# Substitutions in a minibinder against a bacterial fructose phosphotransferase

The surface this binder covers is mostly one helix of the target, running from a hydrophobic patch with an exposed tyrosine to a pair of glutamates, with a methionine-bearing loop alongside. The target is a bacterial protein-N(pi)-phosphohistidine--D-fructose phosphotransferase, or possibly one domain of it.

Target sequence: MKLVAVTACPTGIAHTYMAAEQLERVAKKMGLTIKVETQGAMGIENELKPEDIKEAASVILAVGIAVQKRERFEGKRIFEFSVQEAIKNAEGILQKVKEEIGG

Starting minibinder, 74 residues: SKPTTIATLITITTIIHTILVTITTRIIRRILRRVGRPSRRTRRVIRRIKKTTVRLLLLTAIITNQLIERVENQ

Co-folded model of the target and the binder:
Amino acid sequence: MKLVAVTACPTGIAHTYMAAEQLERVAKKMGLTIKVETQGAMGIENELKPEDIKEAASVILAVGIAVQKRERFEGKRIFEFSVQEAIKNAEGILQKVKEEIGG
Amino acid sequence: SKPTTIATLITITTIIHTILVTITTRIIRRILRRVGRPSRRTRRVIRRIKKTTVRLLLLTAIITNQLIERVENQ
């Protein structure tokens, strides 16, 4: 199962990158493949390509601000969470998404 | 207390991230002010500076997340 995610936070530069790292680390622990794009203080990094989005079972938005280039996800199942939730409970987020699309 | 310690770690990380971004932004603004309209080579230099900064932001985030996990597991 492949997932894609975006992290973005307007006030917490640290939160954007902490959330991205947590999602990547926990997904690996759960045997899930994830690619996480950050939309932070340095702009868009690790940008999701069209093939990444097409291959993904769903999209996770762990955001505190409007996501740039949101139109890329039209037609995909989207799960939205706060950045704080992704930092504190990445496992709960990934488990919920896994259950809702896979099981 | 655990909540106070975790809040402190996040604050320190935010300070480090703010410093890194501020320095990077000032460097990029100085470059752009000098050249006006950037060439391909100038844009490549700016991209490299941004990538280096993002690597440092991610490294700091990894360390902070690990420290938080240790505090939570005590």

Every structure and binding outcome described here is computed rather than measured.

In the starting model, binder helix 1 lies against target Ile13, Ala14, Tyr17, Ala41 and Met42. Binder helix 2 runs from target Met42 and Glu45, across Tyr17 and Met18, to Glu21 and Gln22. Each step makes substitutions in the reference, the best binder so far, and is judged against it.

## Step 1: T14S and L57P

Think of T14S with L57P as a large downgrade to predicted binding. In the reference, binder Thr14 grazes target Ala14 and binder Leu57 rests on target Tyr17, but the variant cannot be placed reliably. Proline probably disrupts helix 2, although the two effects cannot be separated. Neither substitution is kept.

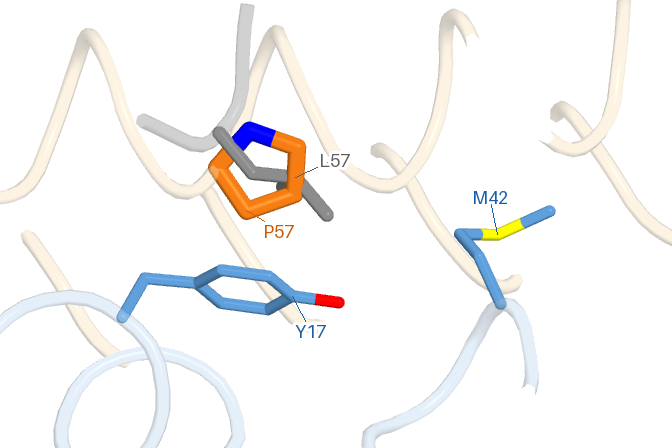
L57P laid onto the reference pose near target Tyr17 and Met42, with the old side chain gray, the new one orange and target residues blue. Only one of the repeated predictions is pictured each time, with dashes for its possible hydrogen bonds; only those that persist from model to model count as bonds in the text.

## Step 2: N65L

The predicted affinity of N65L, set against the reference, comes out about even. Binder Asn65, in helix 2, touches target Met18 and Gln22 and hydrogen-bonds to Glu21 and the Met18 backbone. Leucine contacts all three without those bonds, so packing may compensate for them. Asn65 stays.

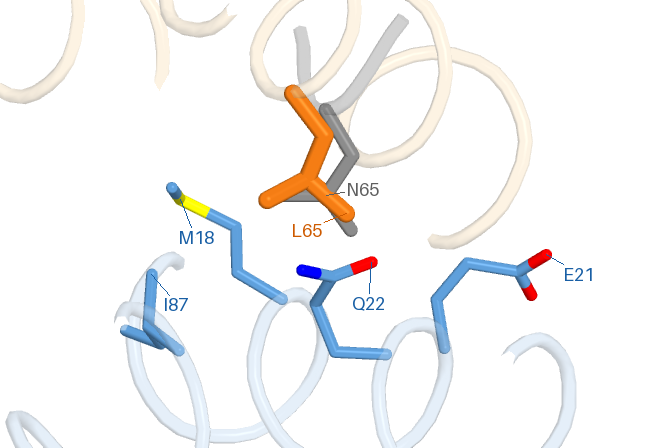
N65L with target Met18, Glu21, Gln22 and Ile87.

## Step 3: N65T

Binding-wise, the N65T variant is predicted to be impaired. No dependable pose shows what replaces the asparagine's contacts. Since leucine is tolerated, threonine's short, beta-branched shape is a likelier cause than lost hydrogen bonds alone. The reference stands.

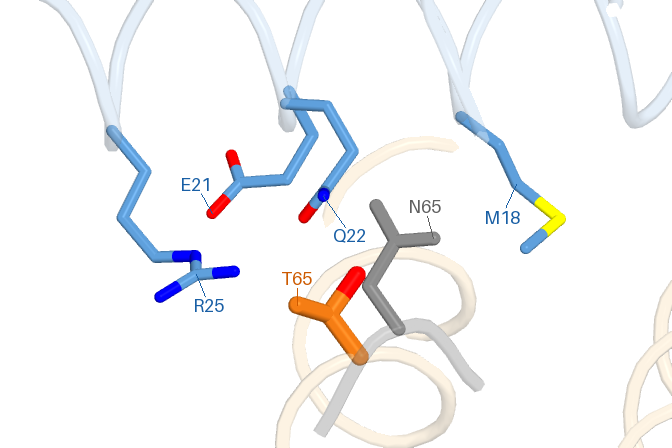
N65T with target Met18, Glu21, Gln22 and Arg25.

## Step 4: H17N and L57T

The computed effect of H17N with L57T on binding is strongly unfavorable. Binder His17, in helix 1, normally meets target Ile13, Ala14 and Tyr17, sharing the tyrosine with binder Leu57. Smaller polar side chains may cover this patch poorly, but the variant's placement is uncertain. Both substitutions are dropped.

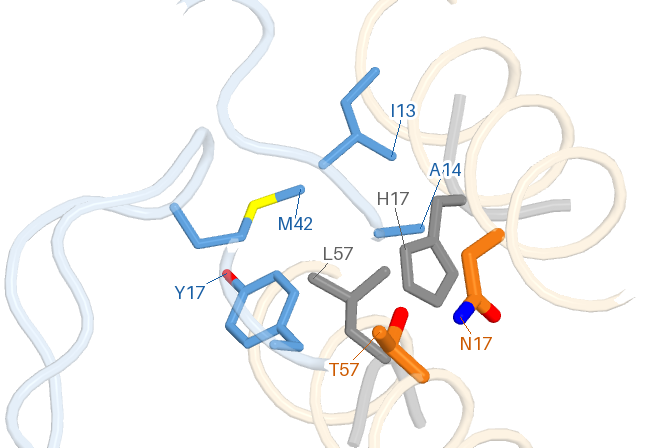
H17N and L57T with target Ile13, Ala14, Tyr17 and Met42.

## Step 5: L57Y

Think of L57Y as a downgrade to modelled binding. Leucine fits against target Tyr17, whereas the tyrosine variant finds no convincing pose. The larger, rigid ring may crowd this spot. The binder keeps Leu57.

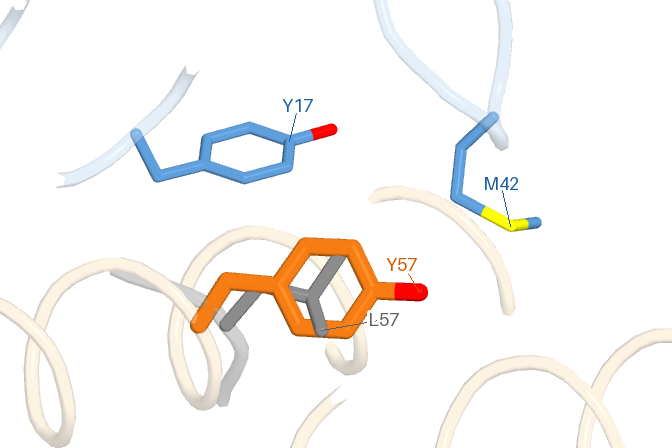
L57Y with target Tyr17 and Met42.

## Step 6: H17W and T18M

With H17W and T18M, expected affinity comes out far behind the reference. Binder Thr18 only brushes target Ile13, while binder His17 sits squarely on the hydrophobic patch. Tryptophan may be too bulky there, though with two changes and no trustworthy pose this is conjecture. Neither carries forward.

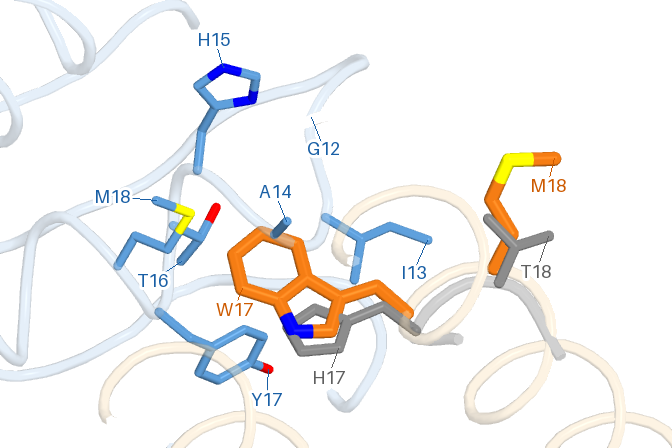
H17W and T18M laid onto the reference pose near target Ile13, Ala14, Tyr17 and Met18.

## Step 7: L58R and N65F

Binding-wise, the variant with L58R and N65F is predicted to be improved. Binder Arg58, in helix 2, retains leucine's contact with target Tyr17 and adds salt bridges to target Glu21 and Glu24. Binder Phe65 gives up asparagine's hydrogen bonds and lies against target Met18, Glu21, Gln22 and Ile87. Binder Thr13, Ala61 and Thr64 lose their packing against target Ala14, Tyr17 and Met18, respectively.

Charge pairing is a plausible benefit, but this step isolates neither substitution. Both enter the reference.

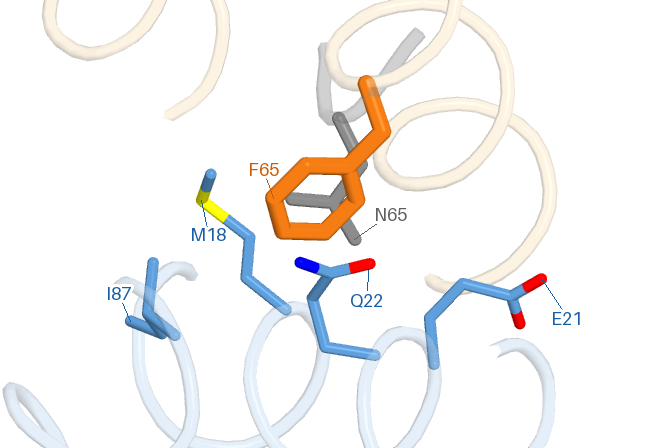
N65F with target Met18, Glu21, Gln22 and Ile87.

## Step 8: T13V and T18S

The computed effect of T13V with T18S on binding is essentially null. Binder Val13 closes up against target Met18, which threonine only skims, and binder position 18 remains marginal to target Ile13. Binder His17 loses its contact with target Tyr17 and a hydrogen bond it makes in the reference to the target's Ala14 backbone. Gains and losses may cancel, and the pair is set aside.

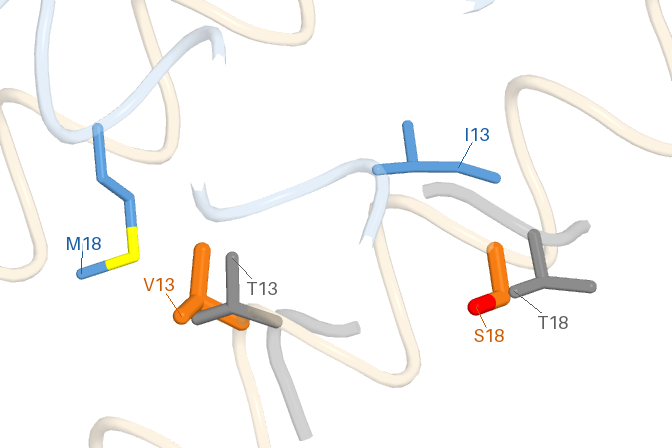
T13V and T18S with target Ile13 and Met18.

## Step 9: I62R

Think of I62R as a large upgrade to predicted binding. Isoleucine at this helix 2 position merely leans on target Glu21, while arginine also forms a salt bridge with it. Another appears between binder Glu69 and target Lys29. These pairings apparently outweigh the nearby positive charge of target Arg25 and the loss of binder His17's hydrogen bond. Arg62 joins the reference.

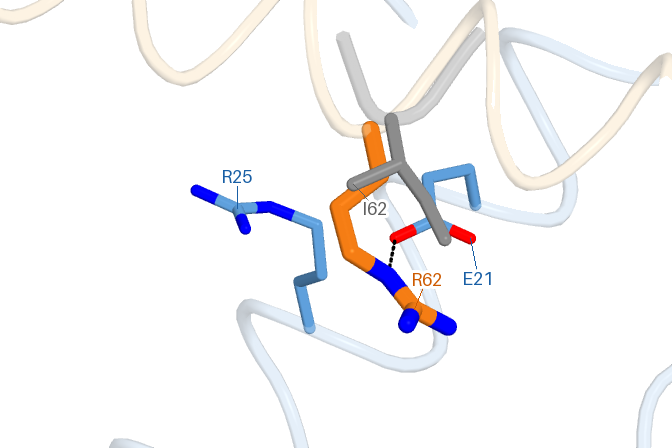
I62R with target Glu21 and Arg25.

## Step 10: F65N

The modelled affinity of F65N comes out far ahead of the reference. The restored asparagine gives up packing against target Glu21 and Ile87 but regains the hydrogen bond to the target's Met18 backbone. Binder His17 recovers its hydrogen bond, and binder Ala61 and Thr64 their packing, although binder Thr14, Val54 and Arg58 shed some contact.

Phenylalanine may be too large to let the helix seat well, which suggests that L58R drives the gain in step 7. Asn65 carries forward with both arginines.

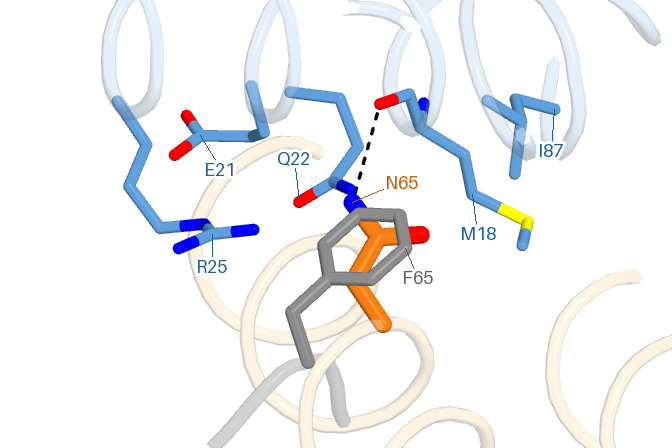
F65N with target Met18, Glu21, Gln22, Arg25 and Ile87.

## Step 11: R58W

Binding-wise, the R58W variant is predicted to be about unchanged. Tryptophan forfeits the salt bridges but spreads over target Tyr17, Ala20, Glu21, Glu24 and Thr38, and binder Asn65 gains a hydrogen bond to target Glu21. Broad packing seems able to replace charge pairing here. The reference keeps Arg58.

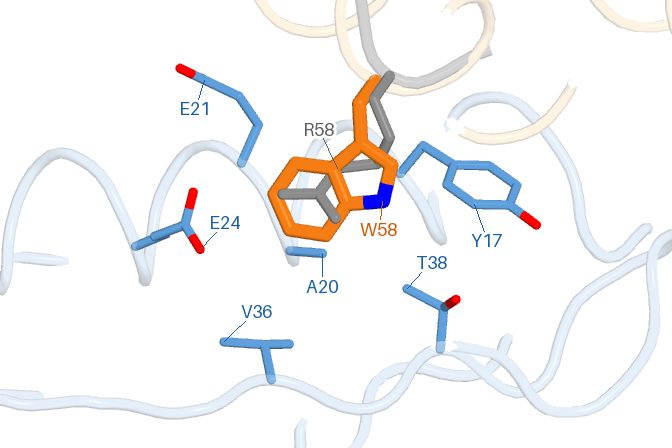
R58W with target Tyr17, Ala20, Glu21, Glu24 and Thr38.

## Step 12: T25K

The expected effect of T25K on binding is close to null. Binder Thr25, in helix 1, has no consistent partner, while lysine reaches the backbone of target Ala41 with a hydrogen bond. Such a bond may barely repay the cost of ordering a flexible side chain. It is not adopted.

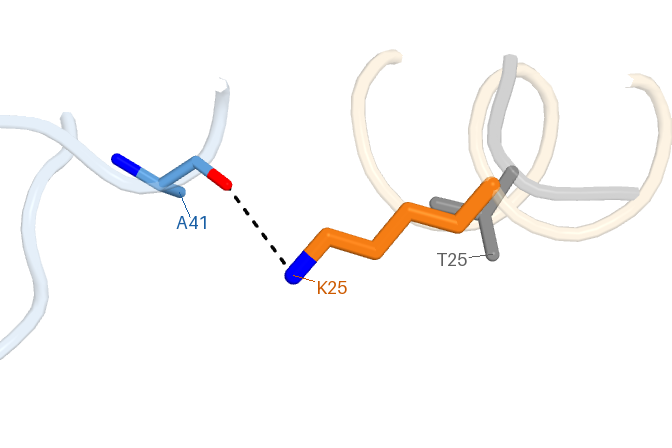
T25K with target Ala41.

## Step 13: L57E and R58V

Think of L57E with R58V as a severe downgrade to computed binding. Both original residues cover target Tyr17, and the arginine also pairs with target Glu21 and Glu24. The variant has no reliable pose, but removing a positive charge while adding a negative one plausibly suits this partly hydrophobic, partly acidic surface badly. Both are discarded.

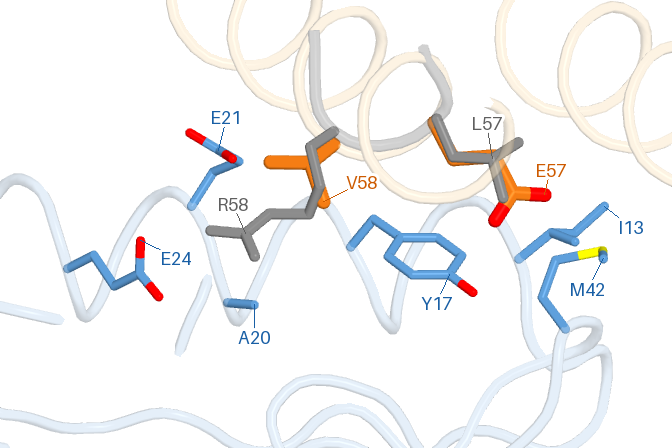
L57E and R58V laid onto the reference pose near target Tyr17, Glu21, Glu24 and Met42.

## Step 14: T13S and R62M

With T13S and R62M, predicted affinity comes out far behind the reference. Serine loosens binder Thr13's contact with target Ala14, methionine touches target Glu21 without a salt bridge, and binder His17 loses its hydrogen bond. Step 9 makes the missing charge the likelier cause, though serine may contribute. The reference holds.

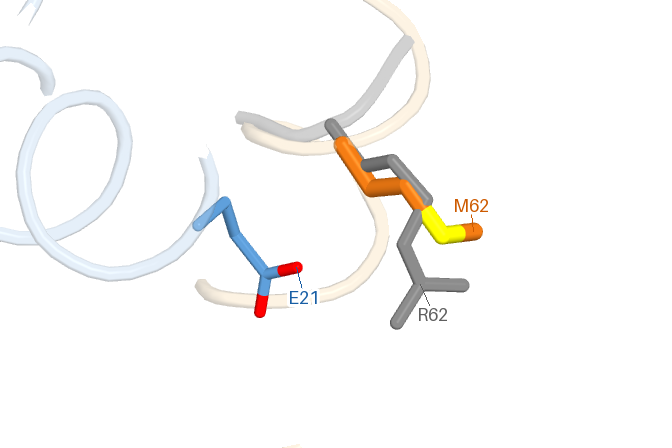
R62M with target Glu21.

## Step 15: R58G

Binding-wise, the R58G variant is modelled as impaired. Glycine scarcely reaches target Glu21, so the salt bridges and the packing against target Tyr17 disappear, as does binder His17's hydrogen bond. Unlike tryptophan, glycine offers nothing in exchange, and it may also loosen the helix. The binder retains Arg58.

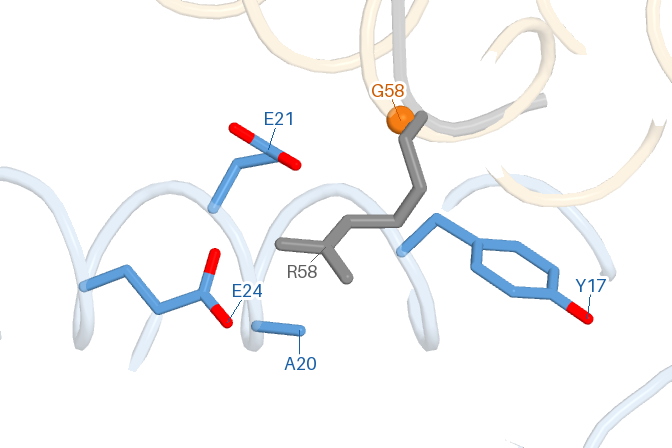
R58G with target Tyr17, Ala20, Glu21 and Glu24.

## Step 16: K50M

The predicted effect of K50M on binding is roughly null. Lysine and methionine both lie against target Met42, suggesting that this helix 2 contact uses the side chain's nonpolar length more than its charge. Lys50 stays in the reference.

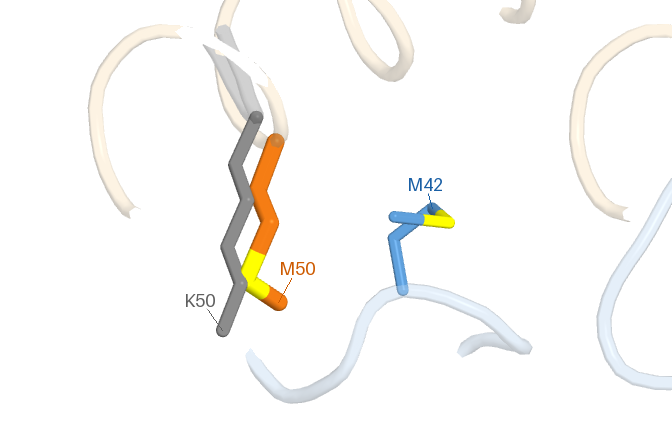
K50M with target Met42.

## Step 17: H17L

Think of H17L as a downgrade to expected binding. Leucine still meets target Ile13 and Ala14 but loses the Tyr17 contact and the hydrogen bond to the Ala14 backbone. Histidine's flat, polar ring probably fits better, although the same losses are tolerated in step 8, so contacts do not fully explain the result. The binder keeps His17.

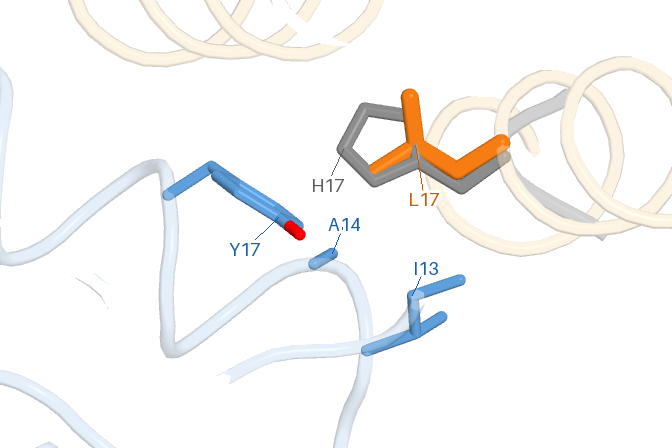
H17L with target Ile13, Ala14 and Tyr17.

## The resulting design

The best design overall is the step 10 variant, which differs from the start by L58R and I62R and is predicted to bind far better, with a confidently modelled interface.

Final sequence: SKPTTIATLITITTIIHTILVTITTRIIRRILRRVGRPSRRTRRVIRRIKKTTVRLLRLTARITNQLIERVENQ

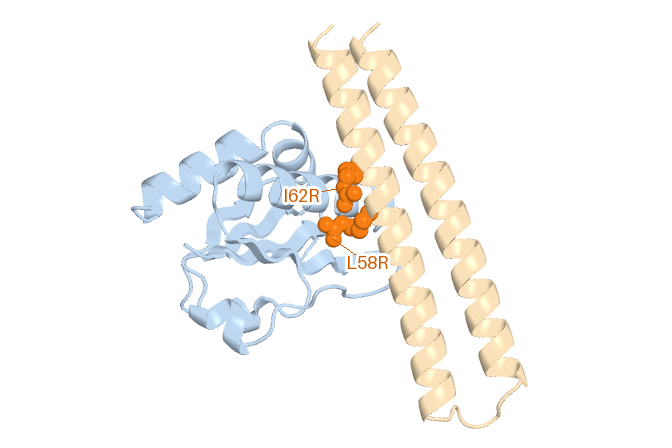
The final complex, with the target pale blue, the binder pale orange and the L58R and I62R side chains as orange spheres.

## What this target wants from a binder

The predictions favor positive charge facing target Glu21 and Glu24. The clearest case is arginine at binder position 62. Position 58 needs a large side chain, either arginine for salt bridges or tryptophan for broad packing.

Around target Ile13, Ala14 and Tyr17, they favor binder His17 and Leu57, as every variant that alters either fares worse. At binder position 65, asparagine suits the target's Met18 backbone, and leucine does about as well in the starting design. Binder Val21, Thr24, Lys50, Thr53 and Val54 cover target Met42, with methionine an equal option at position 50.

The predictions argue against tyrosine at binder position 57, leucine at 17, glycine at 58, and threonine or phenylalanine at 65. Proline or polar residues at 57, asparagine or tryptophan at 17, valine at 58 and methionine at 62 also look risky, though that evidence comes only from paired substitutions.